# Side-chain replacements in a nanobody against a Streptomyces carrier protein

The target is a carrier domain-containing protein from Streptomyces, and the sequence used may represent a single domain of it. The site is a largely helical surface, with a hydrophobic patch bordered by a serine and several charged residues.

Target sequence: MNHTQASSASPLGGTDREAAAGRPAAGAVTGWVVAFLAEILDISPDEIDPTTPLDELGVDSATTLVLCAGLAARFGIPVRPRDVLDHFTADALGRHLAAALPAGV

Starting nanobody (VHH): EVQLVESGGGVVQPGRSLRLSCAASGFTLSNYEIHWVRQAPGKGLEWIGNINSGGTTKYNPSLKSLVTISRDDSTNTLYLQMNSLRAEDTAIYYCARMADEDDEVEDGYYWGKGTLVTVSS

All structures here are computed, so every effect on binding is a prediction rather than a measurement. Numbering runs sequentially along each chain and follows no antibody scheme.

At the start, binder Glu33 and His35 in CDR1 hydrogen-bond to target Ser61. Framework residues Leu45, Trp47 and Trp111 cover target Ala62, Leu65, Val66 and Ala69. In CDR3, Met98, Asp107 and Tyr109 span the surface from target Ser61 to Pro81, Arg82 and Leu85.

## Round 1: His35Gln/Glu106Asp/Tyr109Leu

Binder His35 and Tyr109 both hydrogen-bond to target Ser61 and rest against Leu65, while binder Glu106 grazes target Arg80 and Arg82. The variant is predicted to bind far worse than the start. It cannot be placed reliably on the target, perhaps because two central rings are lost together.

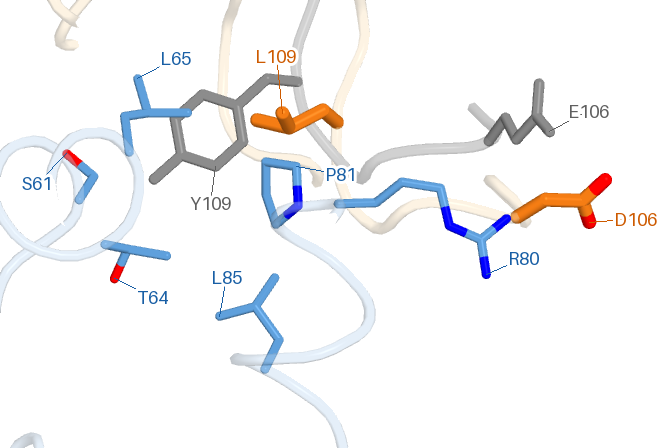
Binder Tyr109Leu and Glu106Asp near target Ser61, Leu65 and Arg80, with old side chains gray, new ones orange and target residues blue. Only one of the repeated predictions is pictured each time, with dashes for its possible hydrogen bonds; some don't hold up in repeat predictions, and the text doesn't count them.

## Round 2: Ala96Met/Val105Asp/Tyr109His

Binder Ala96 and Val105 lightly touch target Leu65 and Arg82, respectively, and binder Tyr109 lies across target Ser61, Thr64, Leu65 and Pro81. Predicted binding is much worse, with no dependable geometry. A smaller, polar histidine may cover this patch poorly, although the other replacements could contribute.

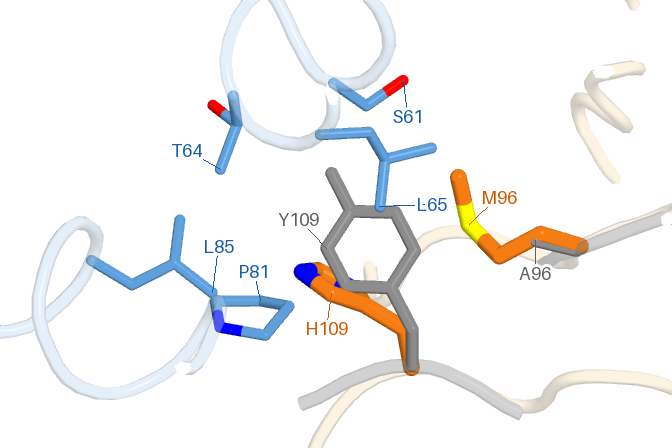
Binder Tyr109His and Ala96Met, overlaid on the earlier pose, near target Ser61, Leu65 and Pro81.

## Round 3: Asn50Glu/Asp107Arg/Gly108Asn

Binder Asp107 leans on target Pro81 and shares a backbone hydrogen bond with Arg82. Binder Asn50 and Gly108 just reach target Ala62 and Arg82, respectively. This combination is predicted to bind far worse, and its placement is uncertain. Putting a positive charge beside the target's arginines is one plausible cause.

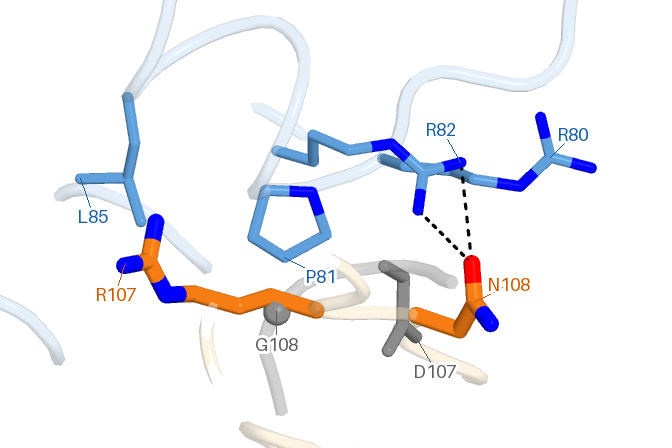
Binder Asp107Arg and Gly108Asn beside target Arg80, Pro81, Arg82 and Leu85.

## Round 4: His35Ala/Ala96Ile/Val105Tyr

Binder His35 contacts target Ser61, Ala62 and Leu65, whereas binder Ala96 and Val105 are peripheral. The result is predicted to bind much worse than the start. No trustworthy complex emerges, possibly because alanine supplies neither the histidine's hydrogen bond nor its bulk.

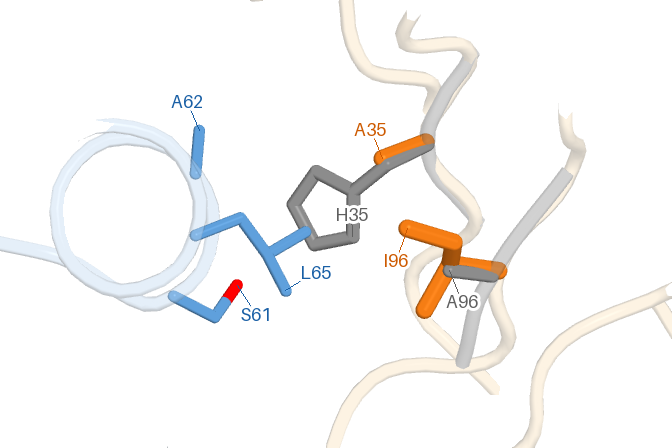
Binder His35Ala and Ala96Ile, overlaid on the earlier pose, near target Ser61, Ala62 and Leu65.

## Round 5: Glu33Asp/Met98Gln/Gly108Arg

Binder Glu33 hydrogen-bonds to target Ser61, binder Met98 touches target Ser61 and Leu85, and binder Gly108 skims target Arg82. The variant is predicted to bind better and becomes the best design so far.

The new Arg108 lies along target Arg82 and Leu85 and forms a salt bridge with Asp86. On the binder, Gln98 keeps the methionine's partners, Asp33 only brushes target Ser61, and Tyr109 gains contact with target Leu85. The arginine's reach and charge offer a likely explanation, but its contribution is not isolated.

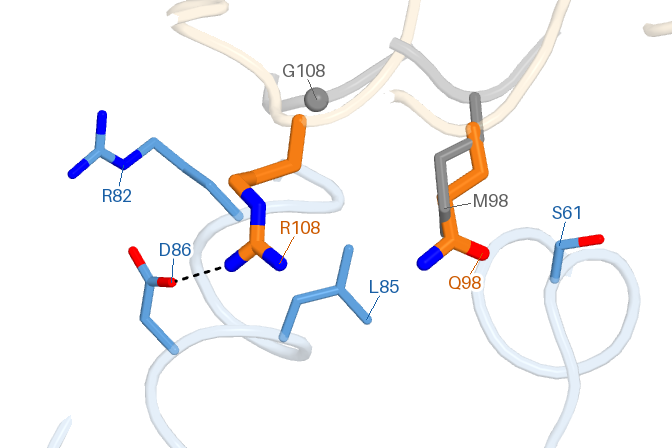
Binder Gly108Arg and Met98Gln with target Ser61, Arg82, Leu85 and Asp86.

## Round 6: Gln98Met/Asp107Asn/Arg108Gly

Binder Gln98 touches target Ser61 and Leu85, binder Asp107 meets target Arg80, Pro81 and Arg82, and binder Arg108 pairs with target Asp86. Replacing them is predicted to make binding far worse, leaving the pose unresolved. The salt bridge is necessarily lost, but the start adopts a pose with Met98 and Gly108, so Asn107 is also suspect.

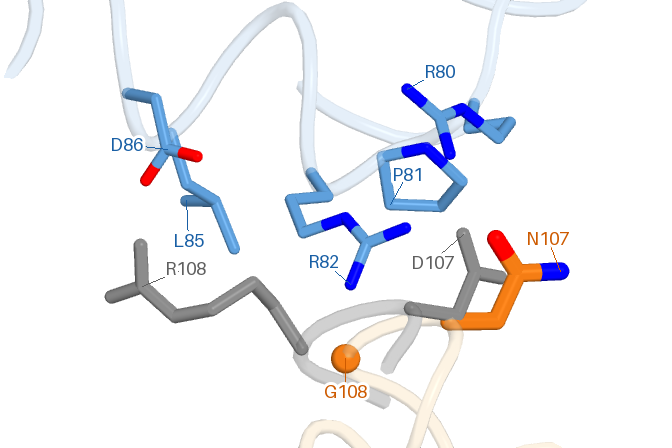
Binder Asp107Asn and Arg108Gly with target Arg80, Arg82 and Asp86.

## Round 7: Ile34Val/Gln98Met/Tyr109Phe

Binder Ile34 has no lasting target contact, and Gln98 touches target Ser61 and Leu85. Binder Tyr109 covers the hydrophobic patch and hydrogen-bonds to the backbone of target Ser61. This design is predicted to bind better, and all three replacements are carried forward.

Met98 keeps the same partners. Phe109 retains target Ser61, Leu65, Pro81 and Leu85 but gives up the hydrogen bond and contact with Thr64. Less polar side chains may suit this leucine-rich surface, though the contacts alone do not explain the gain.

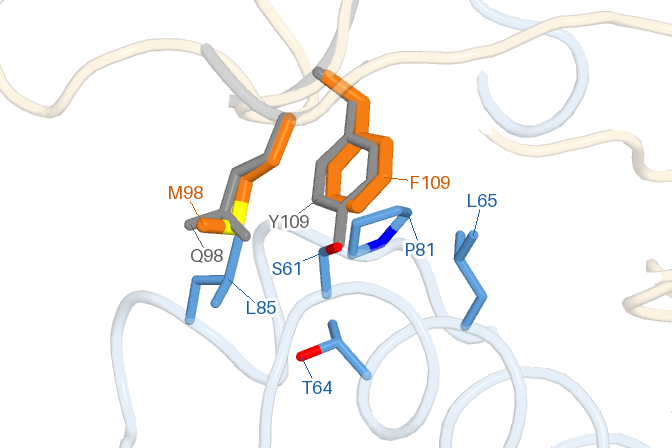
Binder Tyr109Phe and Gln98Met near target Ser61, Leu65, Pro81 and Leu85, with the old binder overlaid on the new pose.

## Round 8: Leu29Ile/Asp107Asn/Arg108Gly

Binder Leu29 makes no consistent contact, while Asp107 and Arg108 engage the target between Arg80 and Asp86. Compared with the round 7 design, the variant is predicted to bind far worse. Its orientation is uncertain, and the resemblance to round 6 points toward the two shared replacements.

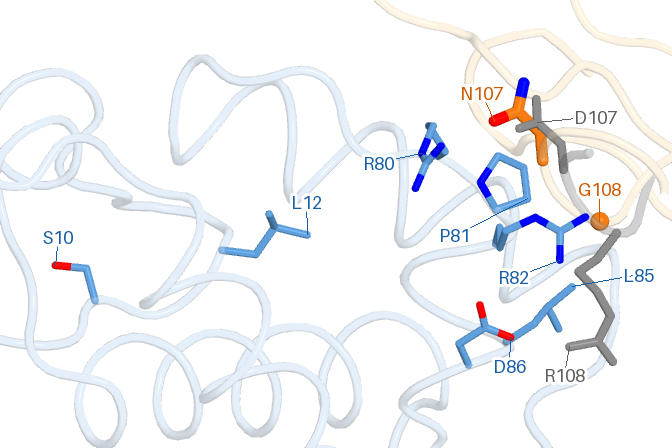
Binder Asp107Asn and Arg108Gly near target Pro81, Arg82, Leu85 and Asp86.

## Round 9: Met98Arg/Glu104Asn/Asp107Glu

Binder Met98 sits against target Ser61 and Leu85, and binder Asp107 against target Arg80 and Pro81; binder Glu104 has no regular partner. Modelled binding is much worse, without a credible pose. Arginine may be unwelcome beside the leucine, or glutamate too long for position 107.

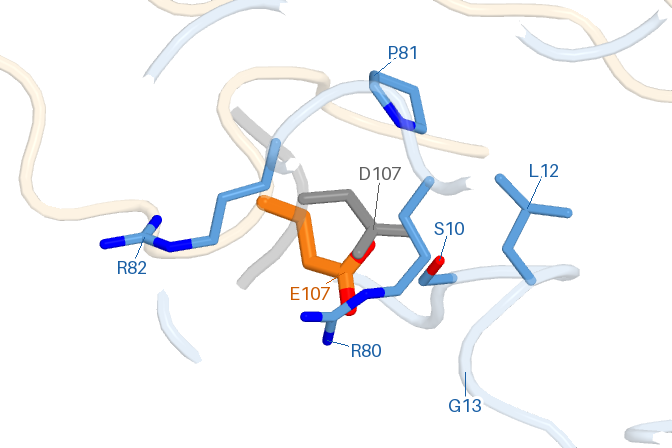
Binder Asp107Glu, overlaid on the earlier pose, near target Arg80, Pro81 and Arg82.

## Round 10: Asp103Glu/Asp107Glu/Tyr110Asn

Of these binder residues, only Asp107 steadily touches the target, at Arg80 through Arg82. The variant is predicted to bind far worse and has no well-defined placement. Negative charge alone may be insufficient at position 107, although the other replacements could alter the loop's shape.

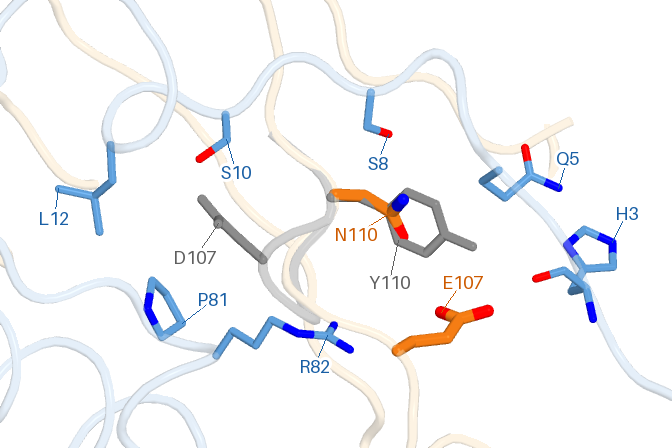
Binder Asp107Glu and Tyr110Asn, overlaid on the earlier pose, near target Leu12, Pro81 and Arg82.

## Round 11: Asp33Glu/Glu104Asp/Phe109Tyr

Binder Asp33 grazes target Ser61, binder Glu104 lacks a stable contact, and Phe109 covers the hydrophobic patch. The prediction is for much worse binding.

The pose shifts, and both Glu33 and Tyr109 regain hydrogen bonds to target Ser61. Glu33 also approaches target Asp60, so repulsion may contribute. Additional hydrogen bonds evidently do not guarantee a better prediction.

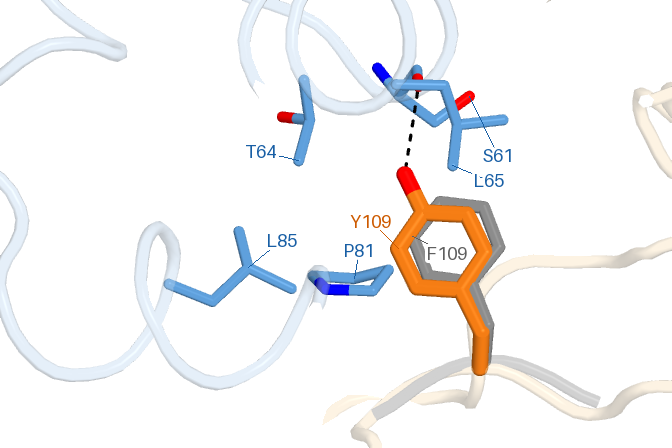
Binder Phe109Tyr among target Ser61, Thr64, Leu65, Pro81 and Leu85.

## Round 12: Asp103Leu/Glu104Tyr/Asp107Leu

Binder Asp107 adjoins target Arg80 through Arg82, while binder Asp103 and Glu104 have no persistent partners. With all three replaced, the nanobody is predicted to bind far worse. It finds no convincing position, perhaps because a less acidic loop complements the target's arginines poorly.

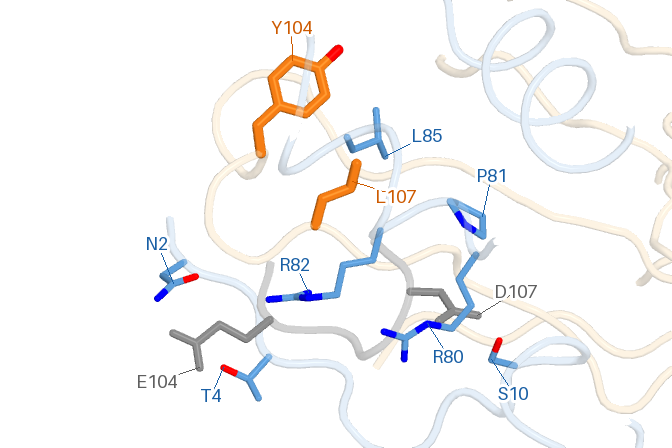
Binder Asp107Leu and Glu104Tyr, overlaid on the earlier pose, near target Arg80, Pro81 and Arg82.

## Round 13: Gly54Asp/Asp107Asn/Phe109Tyr

Binder Gly54 in CDR2 makes no sustained contact, whereas Asp107 and Phe109 both touch target Pro81. Binding is predicted to be much worse, and new contacts cannot be assigned. Asparagine's recurrence suggests that aspartate's shape without its charge is inadequate, but Tyr109 confounds the comparison.

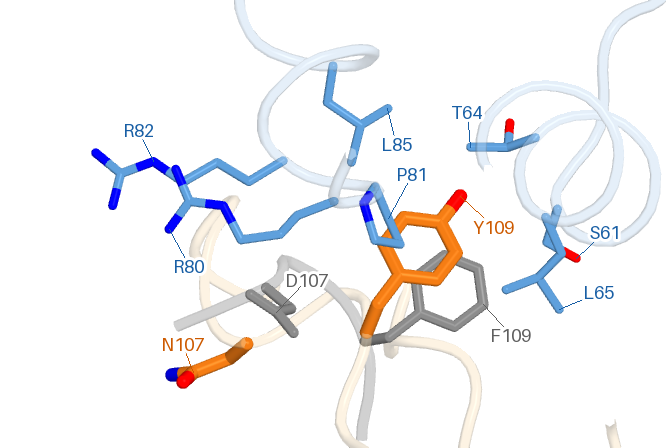
Binder Phe109Tyr and Asp107Asn near target Ser61, Leu65, Pro81 and Arg82.

## Round 14: Asp107Asn/Arg108Gly/Phe109Tyr

These consecutive binder residues hold the backbone of target Arg82, the charge of Asp86 and the hydrophobic patch, respectively. The variant is predicted to bind far worse, with no reliable arrangement. Altering all three probably weakens the core of the CDR3 interface.

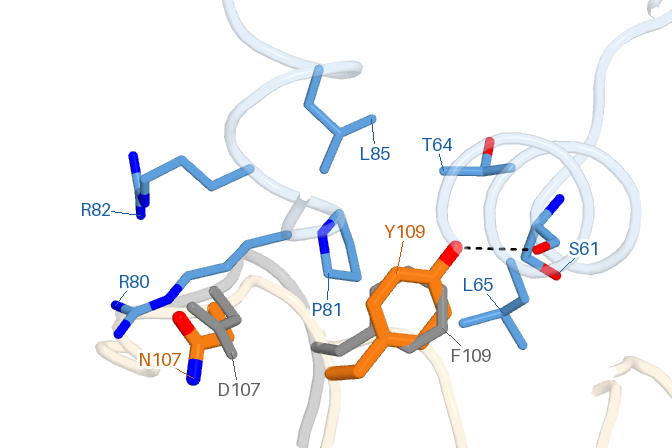
Binder Phe109Tyr and Asp107Asn with target Leu65, Arg80, Arg82 and Leu85.

## Round 15: Asp102Thr/Asp107Glu/Tyr110Val

Binder Asp107 rests on target Arg80 and Pro81, while binder Asp102 and Tyr110 lack steady contacts. Predicted binding is far worse and the complex is poorly defined. Glu107, shared with rounds 9 and 10, is a likely contributor, though it is not tested alone.

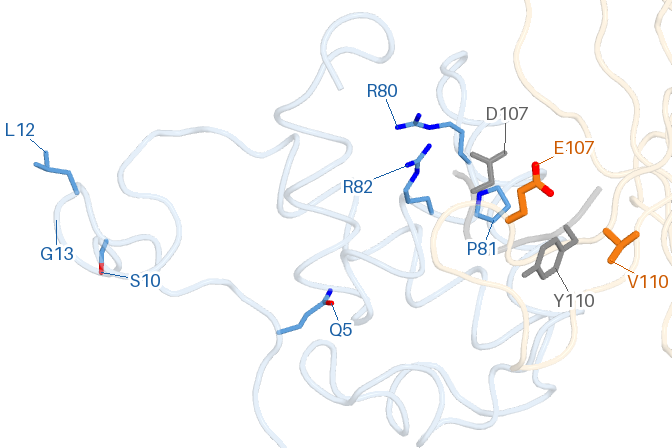
Binder Asp107Glu and Tyr110Val near target Leu12, Arg80, Pro81 and Arg82.

## Round 16: Val105Asp/Glu106Gly/Phe109Val

In the best design so far, binder Val105 and Glu106 hydrogen-bond through their backbones to target Arg82, and binder Phe109 spans target Leu65, Pro81 and Leu85. The variant is predicted to bind much worse and cannot be positioned with confidence. Valine may be too short to replace the ring, and glycine may loosen the loop.

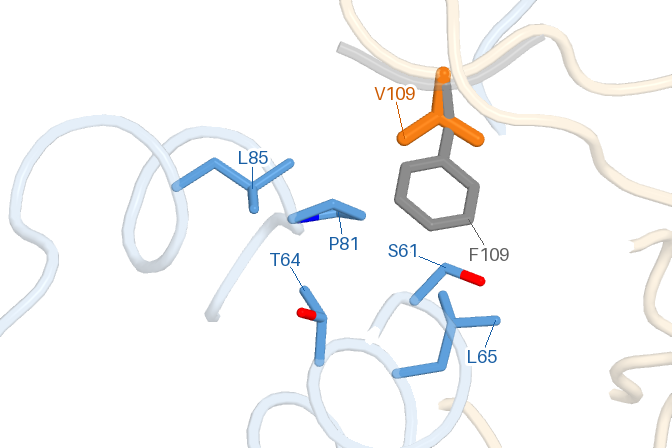
Binder Phe109Val, overlaid on the earlier pose, among target Ser61, Leu65, Pro81 and Leu85.

## Round 17: Met98Glu/Glu106Gln/Phe109Tyr

Binder Met98 and Phe109 both touch target Ser61 and Leu85, and the backbone of binder Glu106 bonds to target Arg82. This combination is predicted to bind far worse.

In a shifted pose, Gln106 keeps its bond and Tyr109 bonds to the backbone of target Ser61, but binder Glu98 loses target Leu85. A carboxylate probably suits that leucine less well than methionine or neutral glutamine does.

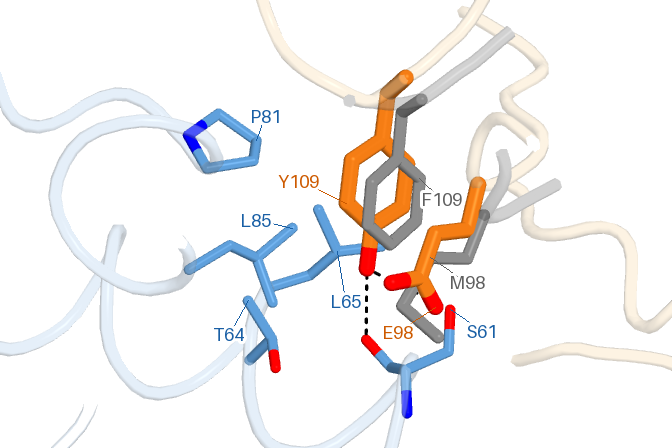
Binder Phe109Tyr and Met98Glu with target Ser61, Leu65, Pro81 and Leu85.

## Round 18: Asp102Asn/Glu106Gly/Tyr110Phe

Among these binder residues only Glu106 has a steady contact, its backbone bond to target Arg82. The design is predicted to bind much worse, with an indeterminate pose. Glycine could make the same bond, so the contacts offer no explanation; added flexibility or lost negative charge might.

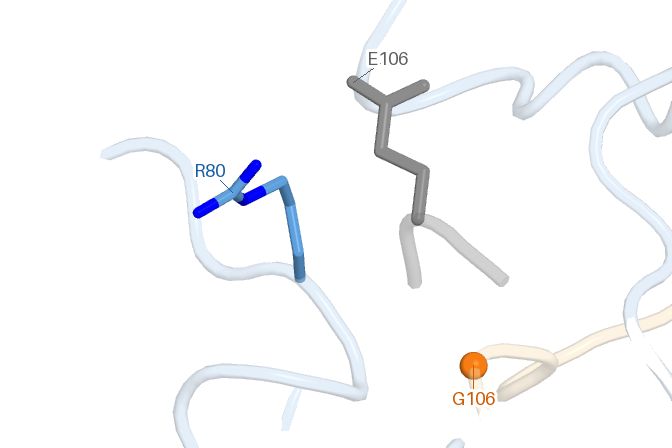
Binder Glu106Gly, overlaid on the earlier pose, near target Arg80.

## The design carrying Glu33Asp/Ile34Val/Gly108Arg/Tyr109Phe

The round 7 design is the best overall. It is predicted to bind far better than the start, although its modelled interface is only moderately confident.

Final sequence: EVQLVESGGGVVQPGRSLRLSCAASGFTLSNYDVHWVRQAPGKGLEWIGNINSGGTTKYNPSLKSLVTISRDDSTNTLYLQMNSLRAEDTAIYYCARMADEDDEVEDRFYWGKGTLVTVSS

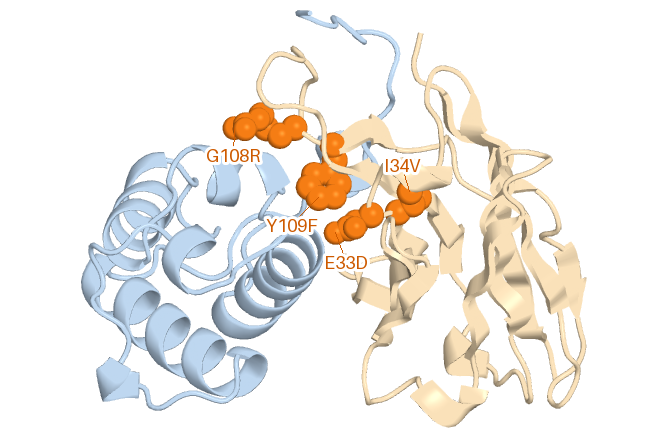
The whole final complex, with the target pale blue, the binder pale orange and side chains that differ from the start as orange spheres.

## What the target wants from a binder

The predictions favor nonpolar cover for the hydrophobic patch. Binder Phe109 spans target Leu65, Pro81 and Leu85, binder Met98 meets target Leu85, and the framework's Trp47 and Trp111 lie against the helix bearing target Leu65. Binder His35 adds both packing and a hydrogen bond to target Ser61.

At the charged edge, they favor aspartate at binder position 107, backbone hydrogen bonds from positions 105 to 107 to target Arg82, and an arginine at binder position 108 that reaches target Asp86.

They disfavor every tested variant that replaces binder Asp107 or His35, as well as those with a smaller side chain at 109, a return to tyrosine there, a charge at 98 or glycine at 106. Because the replacements always come in groups, each of these preferences remains an inference.